Substitutions in an antibody Fv directed at an oxidoreductase-like domain

Target, an oxidoreductase-like domain-containing protein from Betaproteobacteria: MPAVTEPLLADLPAARATFDALQRRARDAGVVLRAPPPEPVGCCGRGCNGCVWEGFYAAATWWRDDALQQLDG

Starting antibody Fv: VH: EVQLVESGAEVKKPGSSVKVSCKASGGIFSYSIFSWVRQAPGQGLEWMGRIVPVLDLQRYAQKFQGRVTITADESTSTAYMELSSLRSEDTAVYYCARQDLSKSERGLTYWGQGTTVTVSS VL: QSALTQPASVSGSLGQSVTISCTGTSSDVGNYNGVSWYQQHPGKAPNLMIYDTNRSSGVSNRFSGSKSGNTASLTISGLQAEDEADYYCSSTANNGKWVFGGGTKLTVL

Modelled complex:
Amino acid sequence: MPAVTEPLLADLPAARATFDALQRRARDAGVVLRAPPPEPVGCCGRGCNGCVWEGFYAAATWWRDDALQQLDG
Amino acid sequence: EVQLVESGAEVKKPGSSVKVSCKASGGIFSYSIFSWVRQAPGQGLEWMGRIVPVLDLQRYAQKFQGRVTITADESTSTAYMELSSLRSEDTAVYYCARQDLSKSERGLTYWGQGTTVTVSS
Amino acid sequence: QSALTQPASVSGSLGQSVTISCTGTSSDVGNYNGVSWYQQHPGKAPNLMIYDTNRSSGVSNRFSGSKSGNTASLTISGLQAEDEADYYCSSTANNGKWVFGGGTKLTVL
Repeated sequence: MPAVTEPLLADLPAARATFDALQRRARDAGVVLRAPPPEPVGCCGRGCNGCVWEGFYAAATWWRDDALQQLDG
Repeated sequence: EVQLVESGAEVKKPGSSVKVSCKASGGIFSYSIFSWVRQAPGQGLEWMGRIVPVLDLQRYAQKFQGRVTITADESTSTAYMELSSLRSEDTAVYYCARQDLSKSERGLTYWGQGTTVTVSS
Repeated sequence: QSALTQPASVSGSLGQSVTISCTGTSSDVGNYNGVSWYQQHPGKAPNLMIYDTNRSSGVSNRFSGSKSGNTASLTISGLQAEDEADYYCSSTANNGKWVFGGGTKLTVL
């Protein structure tokens, strides 16, 4: 399957829902997934909020794609 | 400024191992992709593998599966590549390269200077 | 095998334009939006020029990337002597596994 067919995770509710859904699927299937990236807490407070959250959403997207590969492949 | 500084040149015997380090400065180490790319004399670029440090998520090229180990140490901002069971064909320059996941650029934006590894008896 | 295919060499005269091709599969190139281009001068590390169709920061607008079908292309206009280098395309379409093309040596006449 093409590597770019899944939408990017771009907001916190979507990331959390994805973490929960795939972790449940993994438990039901007896698969051990790596931990999802930790949510940022506090930021540098000086206009870099978007940067740390952009990194988190990119990492969450990588986590999801790896989890899907383990569960579907 | 983002910099990647690799460890110095190595001369190794066949059958041994080499571990190359890549010290990163600048950017957010955890939200990065660190790739290792080698280039044998007169040859093209050959991707070996990568790590996403915040996830401890590695992928390796099939050719190197079983011989390469890529790790990252967040406390020292250093990525490592270890290649075992060295052969003369492993003589190459070994580059670390970095993509910053918090940025829109989707490629290996930053490169180390390269580490020459020579495998000879 | 499944490597991205590039011509071994291309040449162009000063001030002219040249295009370097990179052909793969639909999953590596055709349906994929992340083909990147790297320039490498002798003895130096590669330098990211193009990611998808965007120029990397600081790269001259003489460099442009495009895609048609399963072929990505790098076009260099207004050729200058310093453009003489090796050029590599790359793709990450294989679930975060990178692949490089074989490289193209550009000679500026």

The site comprises helical target residues from C51 to Q69 and loop residues from R34 to P40. In the starting design, heavy-chain I33, R50, V52 and L55 gather around target W62, while heavy-chain Y31 lies against target G55, F56 and A59. Numbering is sequential along each chain and follows no antibody scheme.

All structures and binding changes are computed predictions, and none has been checked by experiment. Each trial is compared with the parent sequence, the best design up to that point.

1. Heavy-chain D56H in CDR-H2 is paired with light-chain T92V in CDR-L3. D56 makes a backbone hydrogen bond to target R34, and T92 has no lasting target contact. The pair is expected to hurt binding and is dropped. H56 keeps the bond and V92 stays off the target, while heavy-chain Y31 gains a hydrogen bond to the target P38 backbone and heavy-chain K103 meets target G50. These contacts do not explain the decline.

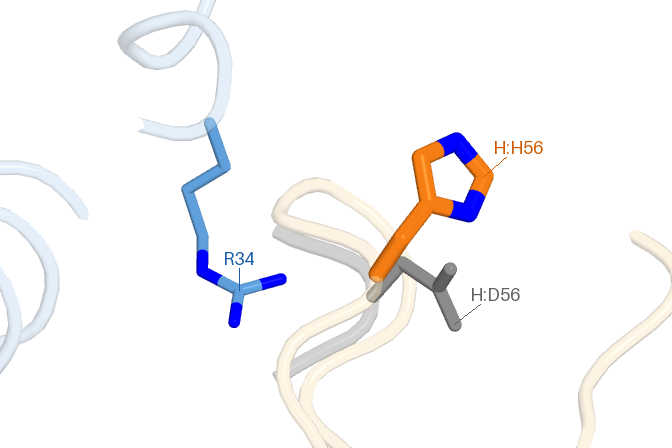
Heavy-chain D56H beside target R34, with the old side chain gray, the new one orange and the target blue. These views use one predicted model apiece and draw its polar contacts as dashes; a bond that most other predictions lack is treated as absent in the text.

2. Heavy-chain R59P replaces a CDR-H2 arginine that forms a salt bridge with target D66 and a hydrogen bond with target Q69. Heavy-chain S102L replaces a CDR-H3 serine resting on target C51. Together they are expected to hurt binding severely, and the parent sequence stands. The variant cannot be placed reliably on the target. Proline may distort the strand as well as remove polar contacts, but the leucine could also contribute.

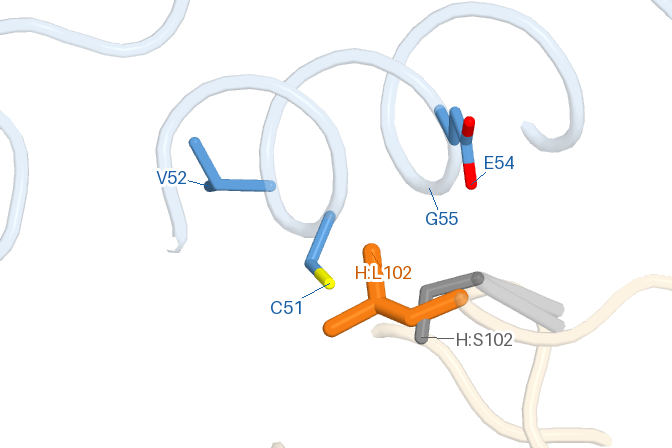
Heavy-chain S102L, overlaid on the parent pose, with target C51, V52, E54 and G55.

3. Heavy-chain Y31R and S102R put arginines in place of the CDR-H1 tyrosine on target G55, F56 and A59 and the serine on target C51. This is expected to hurt binding greatly, so neither is kept. No dependable pose emerges. A flexible, charged side chain is probably a poor replacement for a ring on this nonpolar patch, although the two substitutions are not separated.

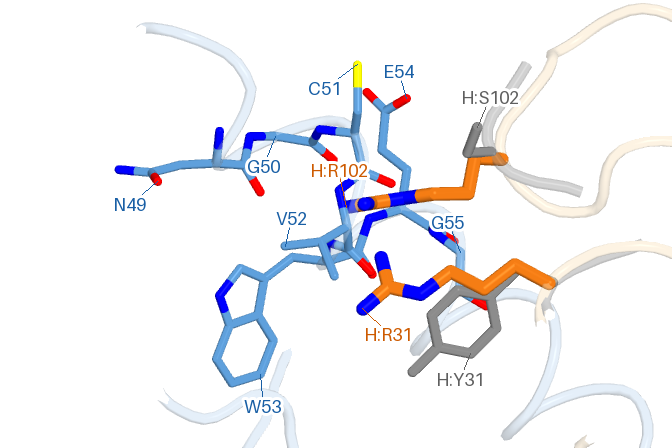
Heavy-chain Y31R and S102R, overlaid on the parent pose, with target N49 through G55.

4. Light-chain G96K adds a side chain in CDR-L3, where glycine only grazes target W62. The substitution is expected to help, and it enters the parent sequence. K96 lies against target D65. The gain plausibly comes from added contact and from positive charge near an acidic stretch of helix, though no salt bridge is modelled.

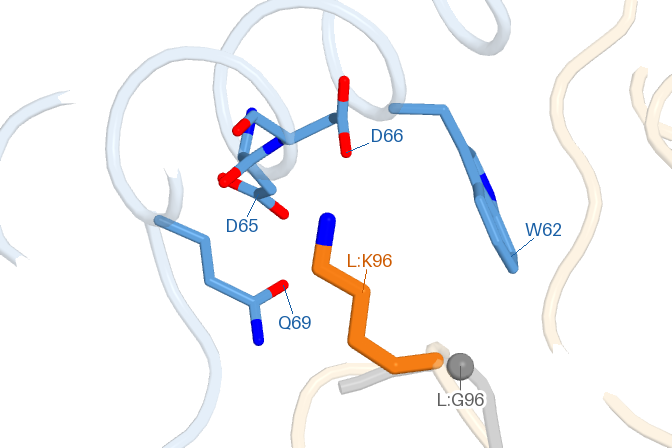
Light-chain G96K with target W62, D65, D66 and Q69.

5. Heavy-chain I28H changes a CDR-H1 residue that touches target V52. Predicted binding is about the same, and I28 stays. Histidine touches the same valine, while heavy-chain S102 loses the contact it has with target G50 in the parent sequence. Position 28 seems able to use either side chain.

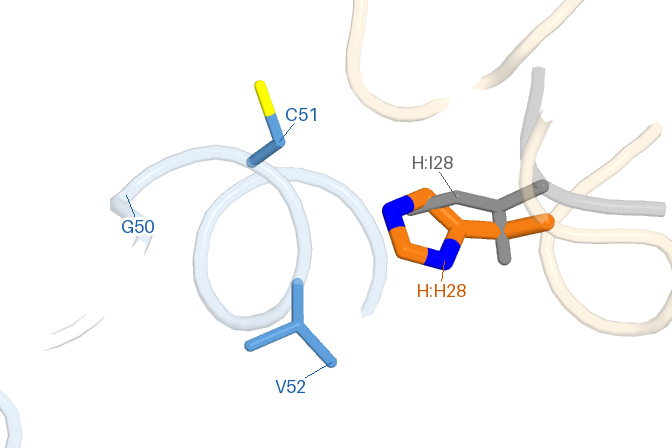
Heavy-chain I28H with target G50, C51 and V52.

6. Heavy-chain S102A comes with light-chain N94R in CDR-L3. The serine sits against target G50, and the asparagine just brushes target P2 and A3. The combination is expected to help, and both substitutions are carried forward. A102 contacts target E54, while R94 lies along target T61 and W62 and forms a salt bridge with D65, despite the like charge of target R64 nearby. Heavy-chain L101 also gains target A59, and heavy-chain R59 loses its bridge to target D66. Arginine's reach and charge offer a likely explanation, but the alanine may share the credit.

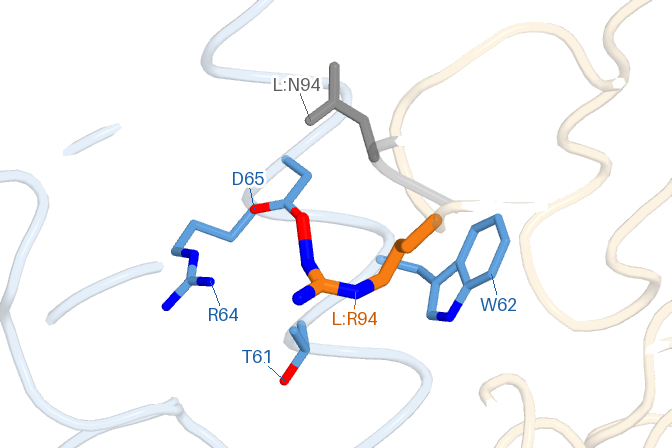
Light-chain N94R with target T61, W62, R64 and D65, the earlier binder overlaid on the new pose.

7. Heavy-chain Y31L and L57N alter the tyrosine that now covers target V52, G55, F56 and A59 and a CDR-H2 leucine against target R34 and D66. They are expected to hurt binding sharply and are discarded. The model finds no trustworthy arrangement of the complex. Losing the flat ring, the nonpolar surface of L57, or both may be responsible.

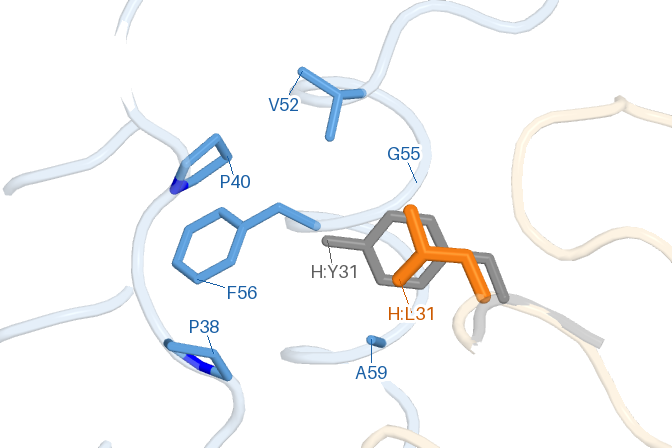
Heavy-chain Y31L with target P38, P40, V52, G55, F56 and A59.

8. Heavy-chain K103H in CDR-H3 and light-chain A93T in CDR-L3 replace residues with no persistent target contact. The expected effect is neutral, leaving the parent sequence as it is. H103 forms a hydrogen bond to target E54, and T93 makes no contact. The new bond may do little more than replace bonds to water.

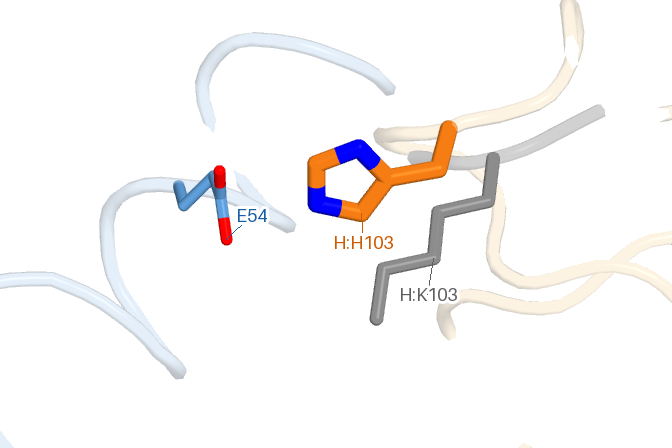
Heavy-chain K103H with target E54.

9. Heavy-chain I33V shortens a CDR-H1 side chain on target W62, and heavy-chain Q58P changes a CDR-H2 residue that does not engage the target. The pair is expected to hurt and is not retained. V33 still meets W62 and P58 skims target R34, but the pose shifts. Heavy-chain D56 and R59 gain salt bridges to target R34 and D66, and light-chain N95 reaches target Q69. Meanwhile, heavy-chain L55 and R59 lose their hydrogen bonds to target R34 and Q69, and heavy-chain A102 leaves target E54. The added salt bridges apparently fail to make up for the altered fit.

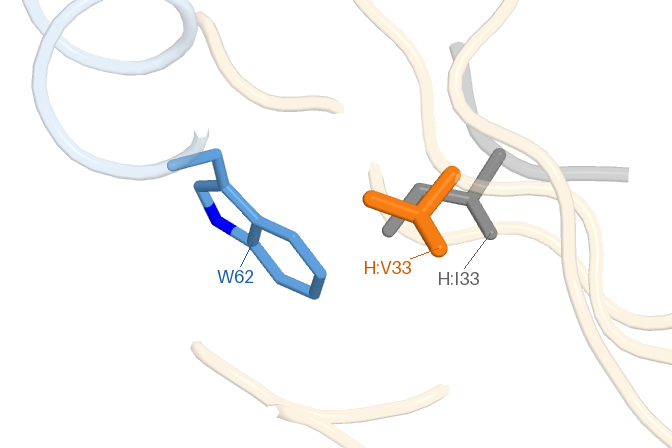
Heavy-chain I33V with target W62.

10. Light-chain T53S removes a methyl group from a CDR-L2 residue outside the interface. No appreciable change in binding is expected, and T53 remains. Serine is also clear of the target, which probably accounts for the result.

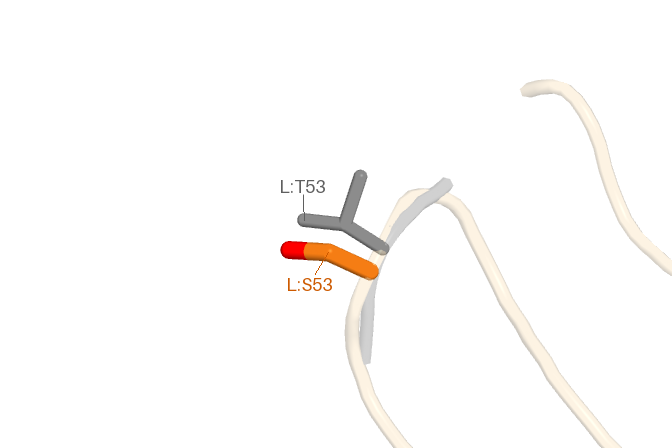
Light-chain T53S, the earlier binder overlaid on the new pose, with no target residue close enough to draw.

11. Light-chain T92M lengthens a CDR-L3 residue that has no stable target contact. Predicted binding holds level, so the parent sequence is kept. Methionine finds no partner on the target either, and its extra nonpolar surface presumably goes unused.

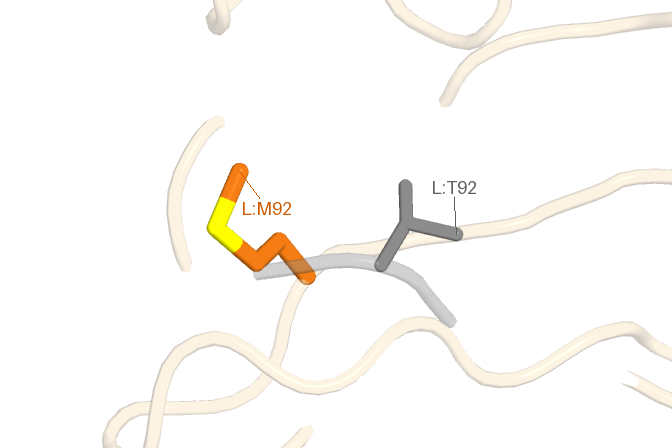
Light-chain T92M, with no target residue near enough to show.

12. Heavy-chain L101M changes the CDR-H3 leucine on target A58, A59 and W62. Light-chain R94V replaces the arginine that contacts target T61 and W62 and pairs with D65. This trial is expected to hurt binding, and both are set aside. M101 keeps the leucine's partners, whereas V94 loses hold of the target. That points to the missing arginine as the likelier cause, without isolating it.

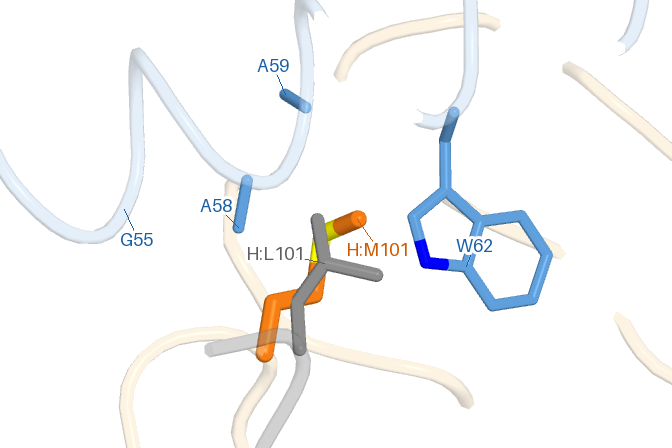
Heavy-chain L101M with target G55, A58, A59 and W62.

13. Heavy-chain Y31R is combined with heavy-chain S104G in CDR-H3. The tyrosine covers target V52, G55, F56 and A59, and the serine lightly touches target W62. The substitutions are expected to hurt by a wide margin and are rejected. R31 lies against target E54 and G55, forming a salt bridge with E54 and a hydrogen bond to the C51 backbone, while G104 has no regular contact. The polar gains seem unable to repay the lost packing on target V52, F56 and A59, though glycine may also loosen its loop.

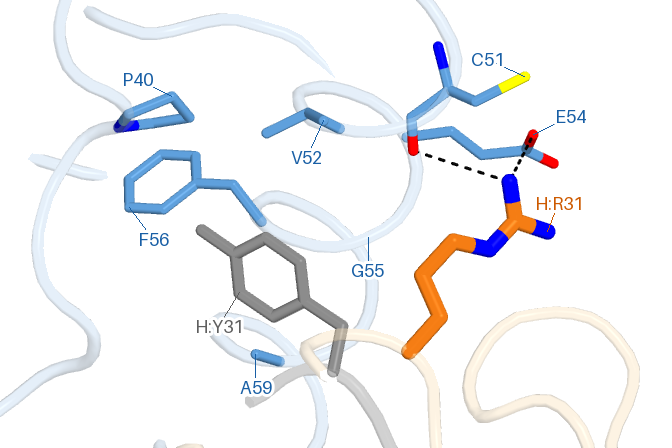
Heavy-chain Y31R with target P40, C51, V52, E54, G55, F56 and A59.

14. Heavy-chain E105R reverses the charge of a CDR-H3 residue with no sustained target contact. Binding is expected to be essentially unchanged, and E105 stays. Arginine also remains unengaged, suggesting that positive charge adds little without a partner.

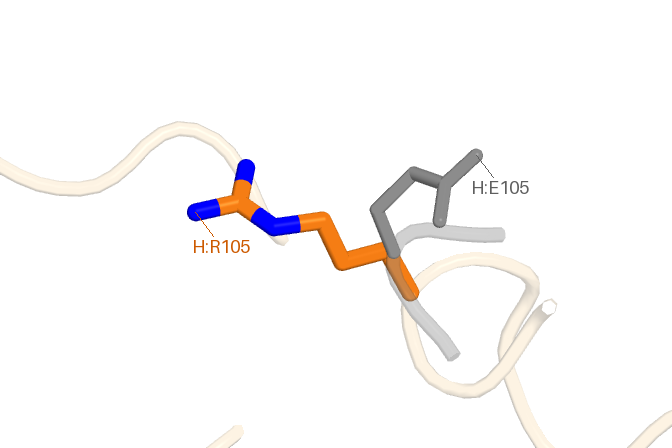
Heavy-chain E105R, with no target residue within drawing range.

15. Heavy-chain R50V shortens a CDR-H2 residue that rests on target W62. It is expected to hurt, so R50 is retained. Valine falls short of the target, and heavy-chain L101 loses W62 as well. Heavy-chain R59 trades its hydrogen bond with target Q69 for a salt bridge with D66 and approaches the like-charged target R34. The long arginine at position 50 probably helps maintain the packing around the tryptophan.

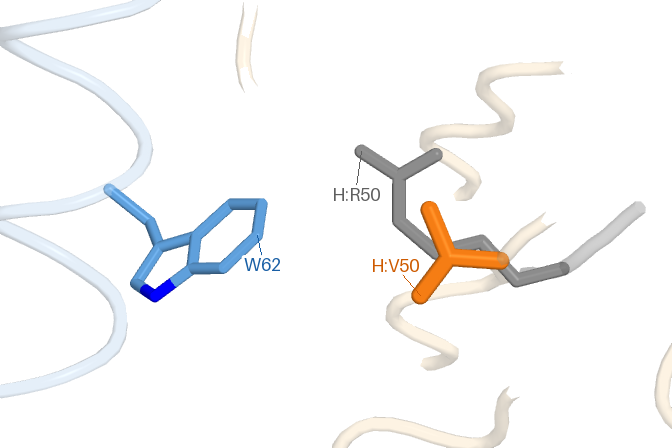
Heavy-chain R50V with target W62.

16. Heavy-chain Y31A, made alone, removes the ring from target V52, G55, F56 and A59. This is expected to hurt binding greatly, and the tyrosine stays. Alanine makes no lasting contact. The loss here belongs to position 31 alone and, in line with the leucine and arginine variants, suggests that the patch suits a broad aromatic side chain lying over the small G55 and A59.

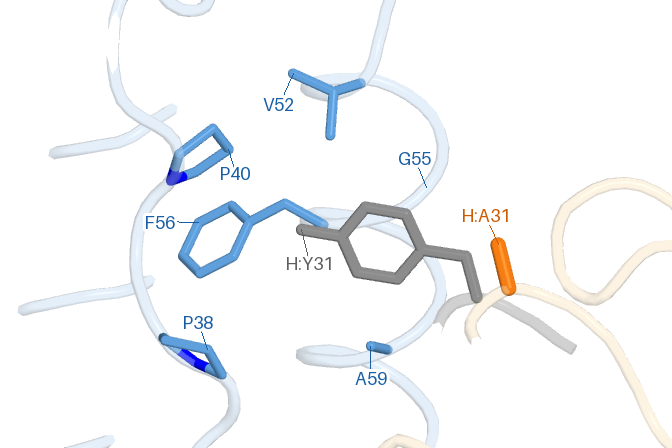
Heavy-chain Y31A with target P38, P40, V52, G55, F56 and A59.

17. Heavy-chain L101I and A102H change the leucine on target A58, A59 and W62 and the alanine on target E54. They are expected neither to help nor to hurt and are not adopted. I101 keeps the same partners and adds target G55, while H102 still meets E54. These positions appear to allow some variation when the packing is preserved.

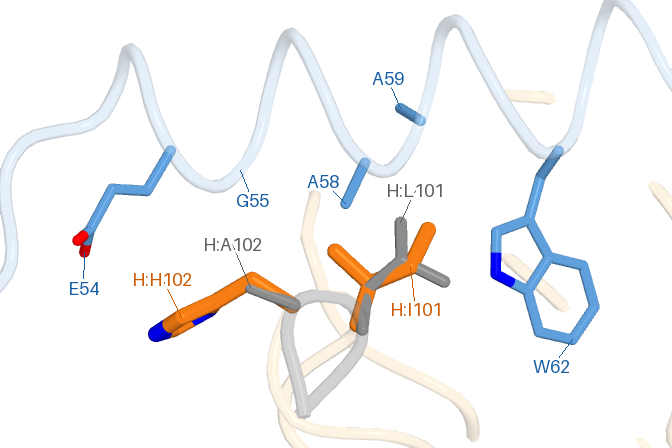
Heavy-chain L101I and A102H with target E54, G55, A58, A59 and W62.

18. Heavy-chain S104A alters a residue at the fringe of target W62, and light-chain V29I alters a CDR-L1 residue off the interface. Predicted binding is comparable, and the parent sequence is unchanged. A104 keeps the marginal contact and I29 makes none, so these small changes probably leave the interface much as it was.

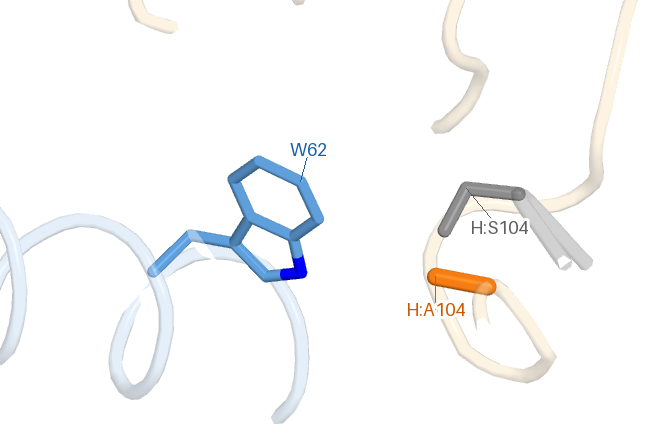
Heavy-chain S104A with target W62.

The best design is that of trial 6, carrying heavy-chain S102A and light-chain N94R and G96K. It is predicted to bind far better than the starting design, with a confidently modelled interface.

Final sequence: VH: EVQLVESGAEVKKPGSSVKVSCKASGGIFSYSIFSWVRQAPGQGLEWMGRIVPVLDLQRYAQKFQGRVTITADESTSTAYMELSSLRSEDTAVYYCARQDLAKSERGLTYWGQGTTVTVSS VL: QSALTQPASVSGSLGQSVTISCTGTSSDVGNYNGVSWYQQHPGKAPNLMIYDTNRSSGVSNRFSGSKSGNTASLTISGLQAEDEADYYCSSTARNKKWVFGGGTKLTVL

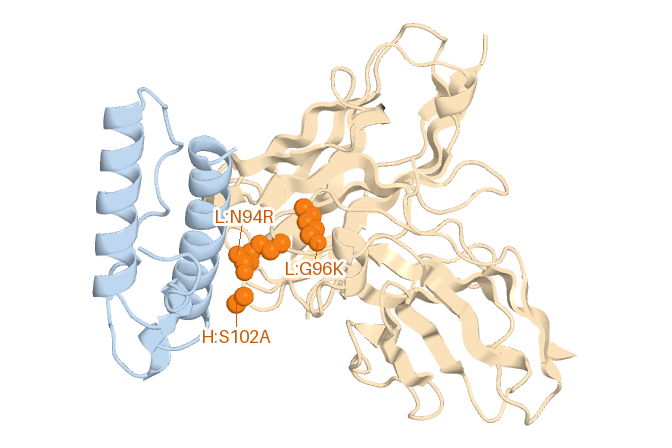
The final complex, with the target pale blue, the binder pale orange and the side chains that differ from the start as orange spheres.

The predictions favor a binder that covers the nonpolar face of the target helix and surrounds W62. The clearest preference is for tyrosine at heavy-chain 31, over target V52, G55, F56 and A59. Target W62 is enclosed by heavy-chain I33, R50, V52, L55 and L101 and light-chain R94 and W98. Here the long arginine is preferred to valine at heavy-chain 50, and either leucine or isoleucine appears to serve at heavy-chain 101. Heavy-chain L55, D56 and L57 hold the target loop at R34.

Long, basic side chains in CDR-L3 near target D65 are also favored. Light-chain R94 supplies the final salt bridge, and light-chain K96 is predicted to help when introduced, although its contact does not persist in the final model. The changes to avoid are removing the heavy-chain Y31 ring, shortening heavy-chain R50 and, on the evidence of paired substitutions only, shortening light-chain R94 or placing proline at heavy-chain 58 or 59. New polar bonds bring no predicted benefit when they come at the cost of the central packing.